A tryptophan near the start of the target's chain is the landmark of this mostly helical site. The target is a DUSAM domain-containing protein from Archangiaceae, possibly just one domain of it, and the binder is a nanobody. No design here has been made or assayed; structures and binding effects alike are computed.

Target: MNEPHDWDKVLGLYARLERNEAIEPNADVHALCRRVARDVAISDDDAERALLTTQGTETLVREMRRRIFEGSRRLSRAFAESDRRKKSGDVAGAREVLEGVLAVEIVPLYRQHATTMLDYVDDPED

Starting nanobody: QVQLQESGGGSVQAGGSLKLSCAASGRIFSIDLMGWFRQAPGQDREFVATILEGGIADYADSVKGRFTISRDNAKNTGYLQMNSLKPEDTAVYYCAAIVTLRDGSGRSPAYWGQGTQVTVSS

A model of the two together, with the target as the first chain:
Amino acid sequence: MNEPHDWDKVLGLYARLERNEAIEPNADVHALCRRVARDVAISDDDAERALLTTQGTETLVREMRRRIFEGSRRLSRAFAESDRRKKSGDVAGAREVLEGVLAVEIVPLYRQHATTMLDYVDDPED
Amino acid sequence: QVQLQESGGGSVQAGGSLKLSCAASGRIFSIDLMGWFRQAPGQDREFVATILEGGIADYADSVKGRFTISRDNAKNTGYLQMNSLKPEDTAVYYCAAIVTLRDGSGRSPAYWGQGTQVTVSS
């Protein structure tokens, strides 16, 4: 069994909040929040400010979860639509779908994925 | 340099269950995102479910509550557990993945499997 990914750990914290349970403010939780905030393009200054209070920490966890979940959904839907257009011969439309992701997405991992998909949009399918 | 191979498709009666697998092989550092999509005859390819490396899953509304996506990172394999199957679920199911390659480039290209047929009879 592998150690849980940082994003899984944030989901665990979010699940506690949804059960109206407090997040214990300890060094491990703060270190996790700092790492994941960077992952989802929340500045170090904003993360540090949030971590000063219990309410700020809870808001930060909810925002990190929101960016993770919304970004995944956005990318997955664009992936499917881009593929559909490519297979129907509309390569320009497939490119437009992926460019649309980059126009709004701020999470670096999701931007990297969309960029990689754009690099391959002209390639033939096997 | 990555291949995705789906398995576990087949025919079942409505209300039945199937478990699909998607095994990734090749020069893989990590599988950043894995997903399932489906295409019925005469229809557009439709999003079914995705799962991130961190285990964050998302589902199409039409399958929520009936399908569960999971992954085993040690085996580079994803799974789609399909319960309470309906004739409307009949389709070719495709695995897709965004993969960080073990080639030092830092690039994470997308790959698609060739599909596995799922047929649900009334």

Numbering is sequential along each chain, not by an antibody scheme. Replaced residues belong to the binder, and the residues they touch belong to the target. Each candidate is compared with the current lead, initially the starting nanobody.

## Candidate 1

Problem: In CDR2, Leu52 rests against Trp7, Ser72 and Tyr110, and Ile56 against Leu11 and Ile68. What do p.Leu52Pro and p.Ile56His do together?

Solution: They are expected to hurt badly, and no reliable pose emerges. Proline may distort the loop, and polar histidine may suit its greasy neighbours poorly.

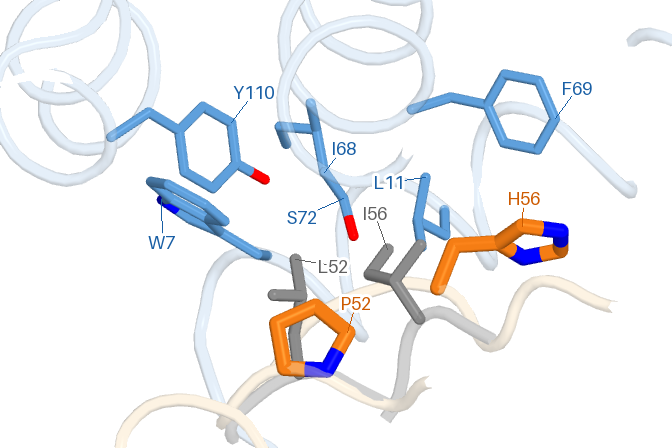
Replacements p.Leu52Pro and p.Ile56His near target Trp7, Leu11, Ile68 and Tyr110, with old side chains gray, new ones orange and target residues blue. In every panel, a dashed line is a polar contact in that particular model; the text counts only contacts that most of the models share.

## Candidate 2

Problem: Leu52 meets the rings of Trp7 and Tyr110. How does p.Leu52Phe fare?

Solution: It is expected to hurt. The binder's placement becomes uncertain, but shape may matter here as much as hydrophobicity.

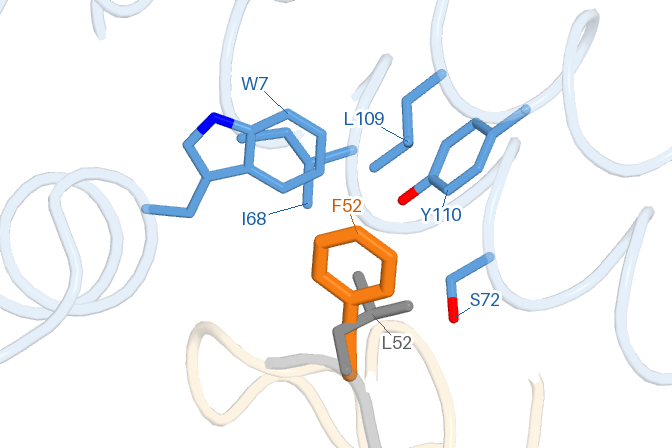
Replacement p.Leu52Phe near target Trp7, Ser72 and Tyr110.

## Candidate 3

Problem: Gly54 in CDR2 grazes His5 and Asp8, while Tyr59 brushes Arg77. What follows from p.Gly54Leu with p.Tyr59Asp?

Solution: The pair is expected to hurt severely, leaving no trustworthy pose. Leucine could crowd the loop, or losing tyrosine could unsettle the nanobody's fold.

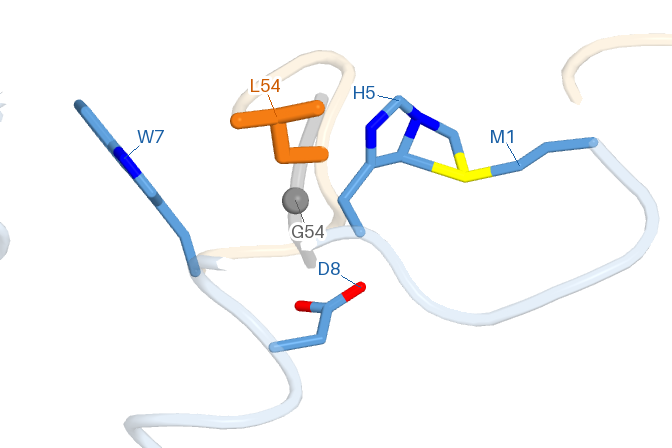
Replacement p.Gly54Leu near target His5, Trp7 and Asp8.

## Candidate 4

Problem: Ile56 lies against aliphatic Leu11 and Ile68. What does p.Ile56Phe bring?

Solution: This replacement is expected to hurt. No dependable pose shows why, though a flat ring may fit less well than a compact, branched chain.

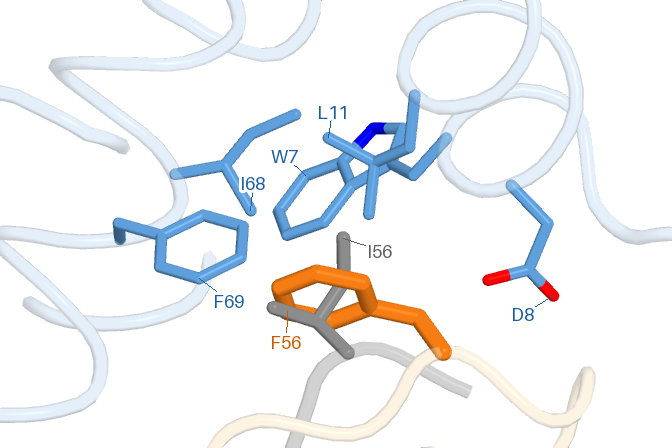
Replacement p.Ile56Phe near target Leu11, Ile68 and Phe69.

## Candidate 5

Problem: Gly54 only skims His5 and Asp8. What about p.Gly54Ser?

Solution: Serine is expected to hurt, and the pose is unresolved. Its hydroxyl may lack a good partner.

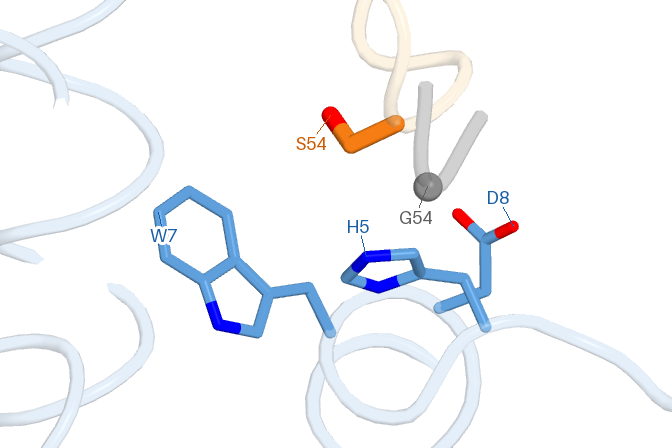
Replacement p.Gly54Ser near target His5, Trp7 and Asp8.

## Candidate 6

Problem: Leu33 in CDR1 lightly touches Leu75 and Ser76, and Pro109 in CDR3 leans on Tyr120. How do p.Leu33Ala and p.Pro109Arg fare?

Solution: Together they are expected to hurt, with no convincing pose. Both remove nonpolar surface, but neither can be singled out.

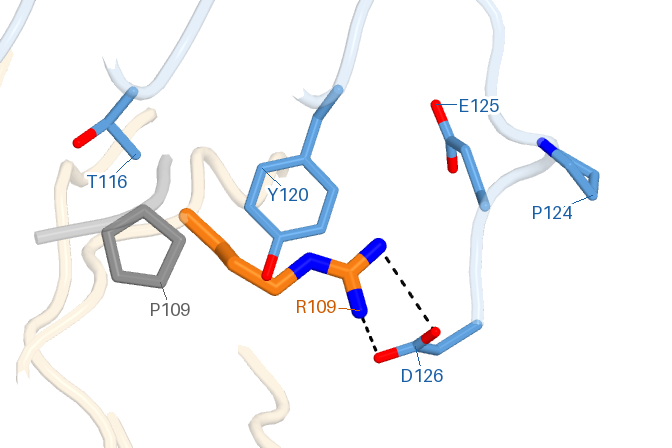
Replacement p.Pro109Arg near target Thr116, Tyr120 and Asp126.

## Candidate 7

Problem: Asp58 in CDR2 forms a salt bridge with Arg73, and Ala110 in CDR3 touches Phe79. What happens with p.Asp58Asn and p.Ala110Leu?

Solution: They are expected to help greatly, and this becomes the current lead. The pose shifts. Asn58 gives up the salt bridge and hydrogen-bonds to Ser72 and Ser76, while Leu110 reaches both Phe79 and Tyr120. The binder's Pro109 leaves Tyr120, its Trp112 gains packing and a hydrogen bond there, and its Ile98 meets Thr116. An amide can both donate and accept hydrogen bonds, which suits serines, and leucine offers the rings more surface. Either or both may explain the gain.

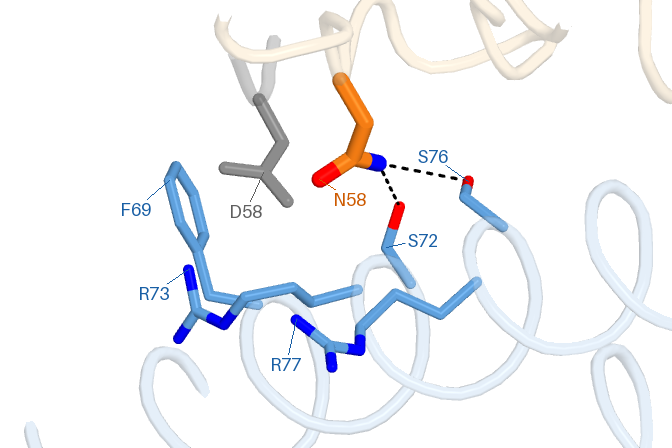
Replacement p.Asp58Asn near target Ser72, Arg73 and Ser76.

## Candidate 8

Problem: Leu33 now sits against His113, and Ser108 in CDR3 makes a backbone hydrogen bond with Thr116. What comes of p.Leu33Lys and p.Ser108Ile?

Solution: This candidate is expected to hurt considerably and cannot be placed reliably. Lysine may bury a charge, or isoleucine may disturb a polar contact.

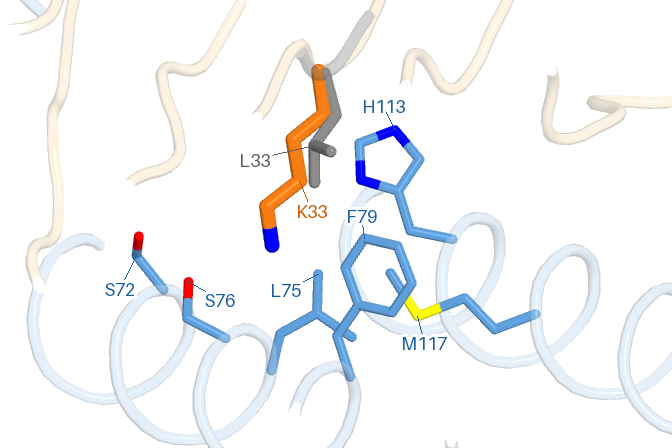
Replacement p.Leu33Lys, laid onto the earlier design's pose, near target Leu75, Phe79 and His113.

## Candidate 9

Problem: Gly54 still grazes His5 and Asp8, and Asn58 bonds to Ser72 and Ser76. What do p.Gly54Ser and p.Asn58Val do?

Solution: They are expected to hurt a great deal. Ser54 contacts His5 and Trp7, but Val58 merely touches Ser72, and the binder's Phe47 loses Ala80. Valine's side chain cannot hydrogen-bond, a likely cost, though serine was also unfavourable alone.

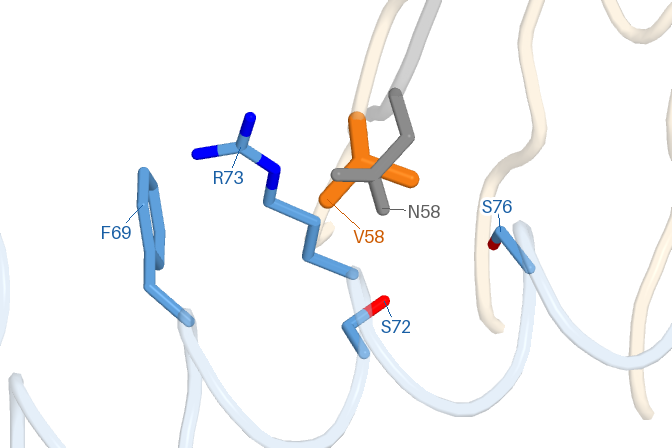
Replacement p.Asn58Val near target Ser72, Arg73 and Ser76.

## Candidate 10

Problem: Leu110 lies against Phe79 and Tyr120. How does p.Leu110His compare?

Solution: Histidine is expected to hurt sharply, and no credible pose remains. These rings probably prefer a nonpolar partner.

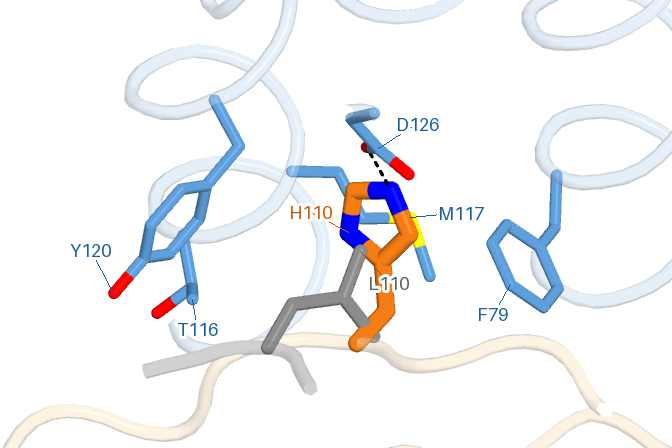
Replacement p.Leu110His near target Phe79, Met117 and Tyr120.

## Candidate 11

Problem: Gly54 has only glancing contact with His5 and Asp8. What does p.Gly54Ala do?

Solution: One methyl group is expected to help substantially, giving a new current lead. Ala54 nestles against His5 and Trp7, and the binder's Leu33 gains Phe79. Alanine may fill a small gap and steady the loop without serine's polarity or leucine's bulk.

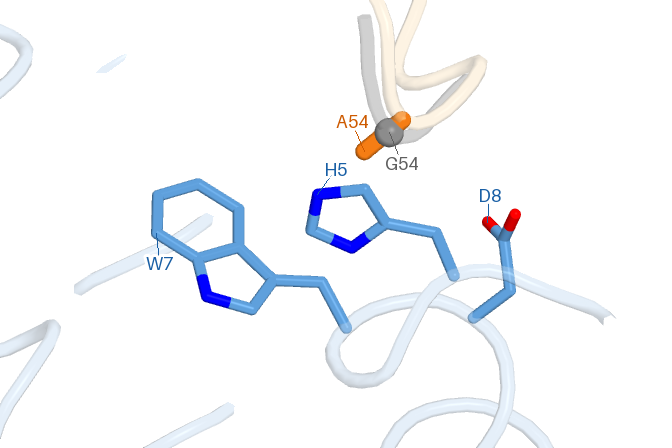
Replacement p.Gly54Ala near target His5, Trp7 and Asp8.

## Candidate 12

Problem: Ile56 now touches Leu11, Ile68 and Phe69. What is the effect of p.Ile56Trp?

Solution: It is expected to hurt markedly. Trp56 keeps the same partners, but the binder's Leu33 loses Phe79, its Phe37 loses Asp83, and its Lys64 nears the like-charged Arg73. The large ring may nudge the whole nanobody out of position.

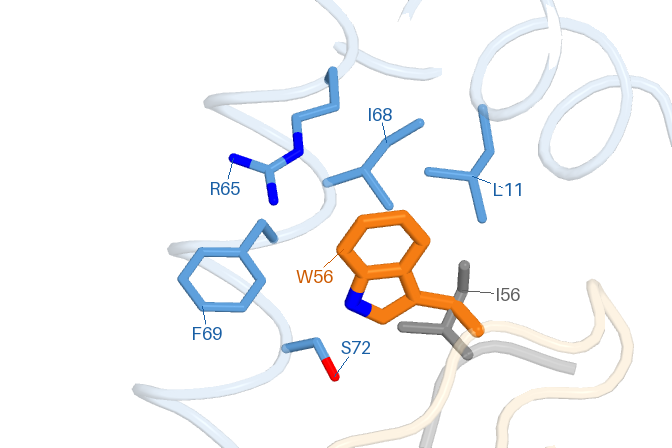
Replacement p.Ile56Trp near target Leu11, Ile68 and Phe69.

## Candidate 13

Problem: Ser108 hydrogen-bonds to Gln112 and, through the backbone, to Thr116, which Pro109 just brushes. What about p.Ser108Thr with p.Pro109Glu?

Solution: The pair is expected to help and becomes the current lead. Thr108 bonds to Thr116 but not Gln112, and Glu109 hardly touches the target. The binder's Gly55 gains a backbone hydrogen bond with Asp8, while its Leu33 loses Phe79 and its Ala54 loses Trp7. These mixed changes do not clearly explain the gain.

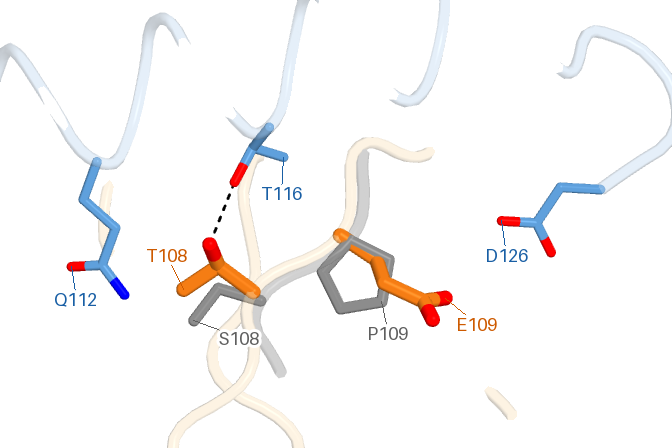
Replacements p.Ser108Thr and p.Pro109Glu near target Gln112, Thr116 and Asp126.

## Candidate 14

Problem: Ala54 touches His5, and Thr108 bonds to Thr116. How do p.Ala54Leu and p.Thr108Val fare?

Solution: They are expected to hurt heavily. Leu54 adds contact with Trp7, and Val108 touches Thr116 without bonding. The binder also loses the hydrogen bonds from its Gly55 to Asp8 and its Asn58 to the Ser72 backbone, and its Phe37 leaves Asp83. Crowding in CDR2, the missing hydroxyl or both may be responsible.

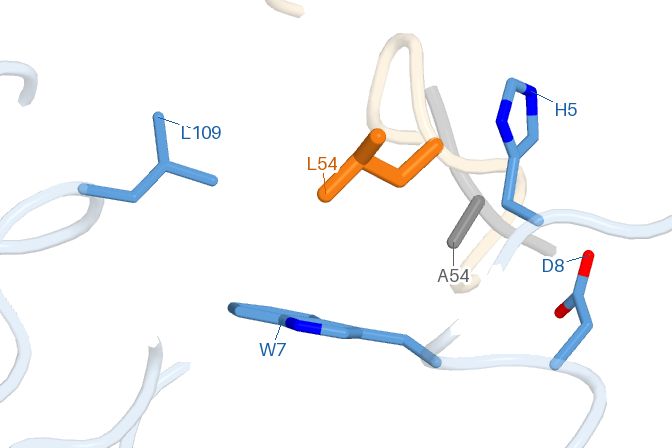
Replacement p.Ala54Leu near target His5, Trp7 and Asp8.

## Candidate 15

Problem: Ala54 rests on His5, and Ala96 in CDR3 skims Phe79. What follows from p.Ala54Tyr and p.Ala96Pro?

Solution: The combination is expected to hurt. Tyr54 reaches His5 and Trp7, and Pro96 presses on Phe79, yet the binder's Gly55 and Asn58 lose the same hydrogen bonds as in candidate 14. Bulk at position 54 may displace CDR2, though proline could also contribute.

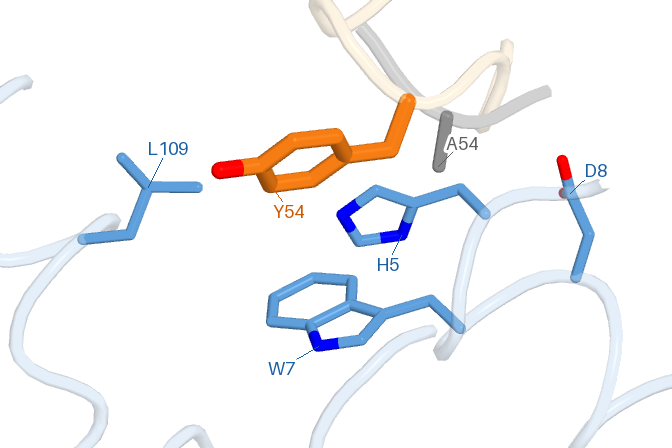
Replacement p.Ala54Tyr near target His5, Trp7 and Asp8.

## What the target wants

Candidate 13 is the best overall, carrying p.Gly54Ala, p.Asp58Asn, p.Ser108Thr, p.Pro109Glu and p.Ala110Leu. Its interface is confidently modelled, and it is predicted to bind far better than the start.

Final nanobody: QVQLQESGGGSVQAGGSLKLSCAASGRIFSIDLMGWFRQAPGQDREFVATILEAGIANYADSVKGRFTISRDNAKNTGYLQMNSLKPEDTAVYYCAAIVTLRDGSGRTELYWGQGTQVTVSS

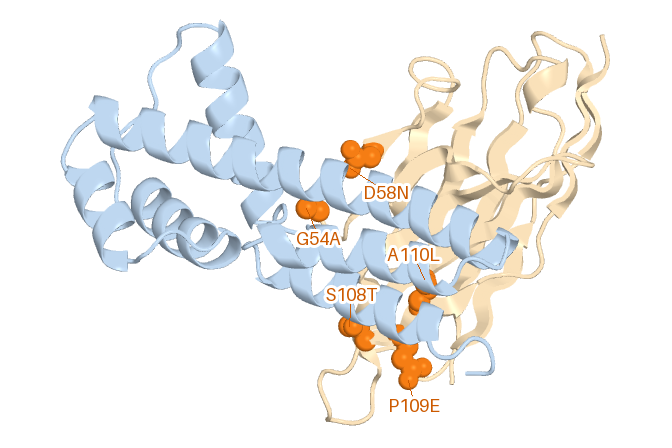
The final complex, with the target pale blue, the binder pale orange and side chains that differ from the start as orange spheres.

The predictions favour compact nonpolar side chains in the binder's CDR2: Leu52 against Trp7 and Tyr110, Ala54 against His5, and Ile56 against Leu11, Ile68 and Phe69. In CDR3 they favour Leu110, which shares the target's Phe79 and Tyr120 with the binder's framework Trp112. The binder's Phe37, Phe47 and Ile98 add packing, and its Arg45 pairs with Asp83, though these positions were never varied.

The favoured designs also offer neutral hydrogen-bonding groups, Asn58 for the target's Ser72 and Ser76 and Thr108 for its Thr116, although neither was changed alone. The predictions argue against aromatic rings at binder positions 52 and 56, histidine at 110 and serine at 54. More tentatively, they discourage bulk at 54 and purely nonpolar side chains at 58 and 108.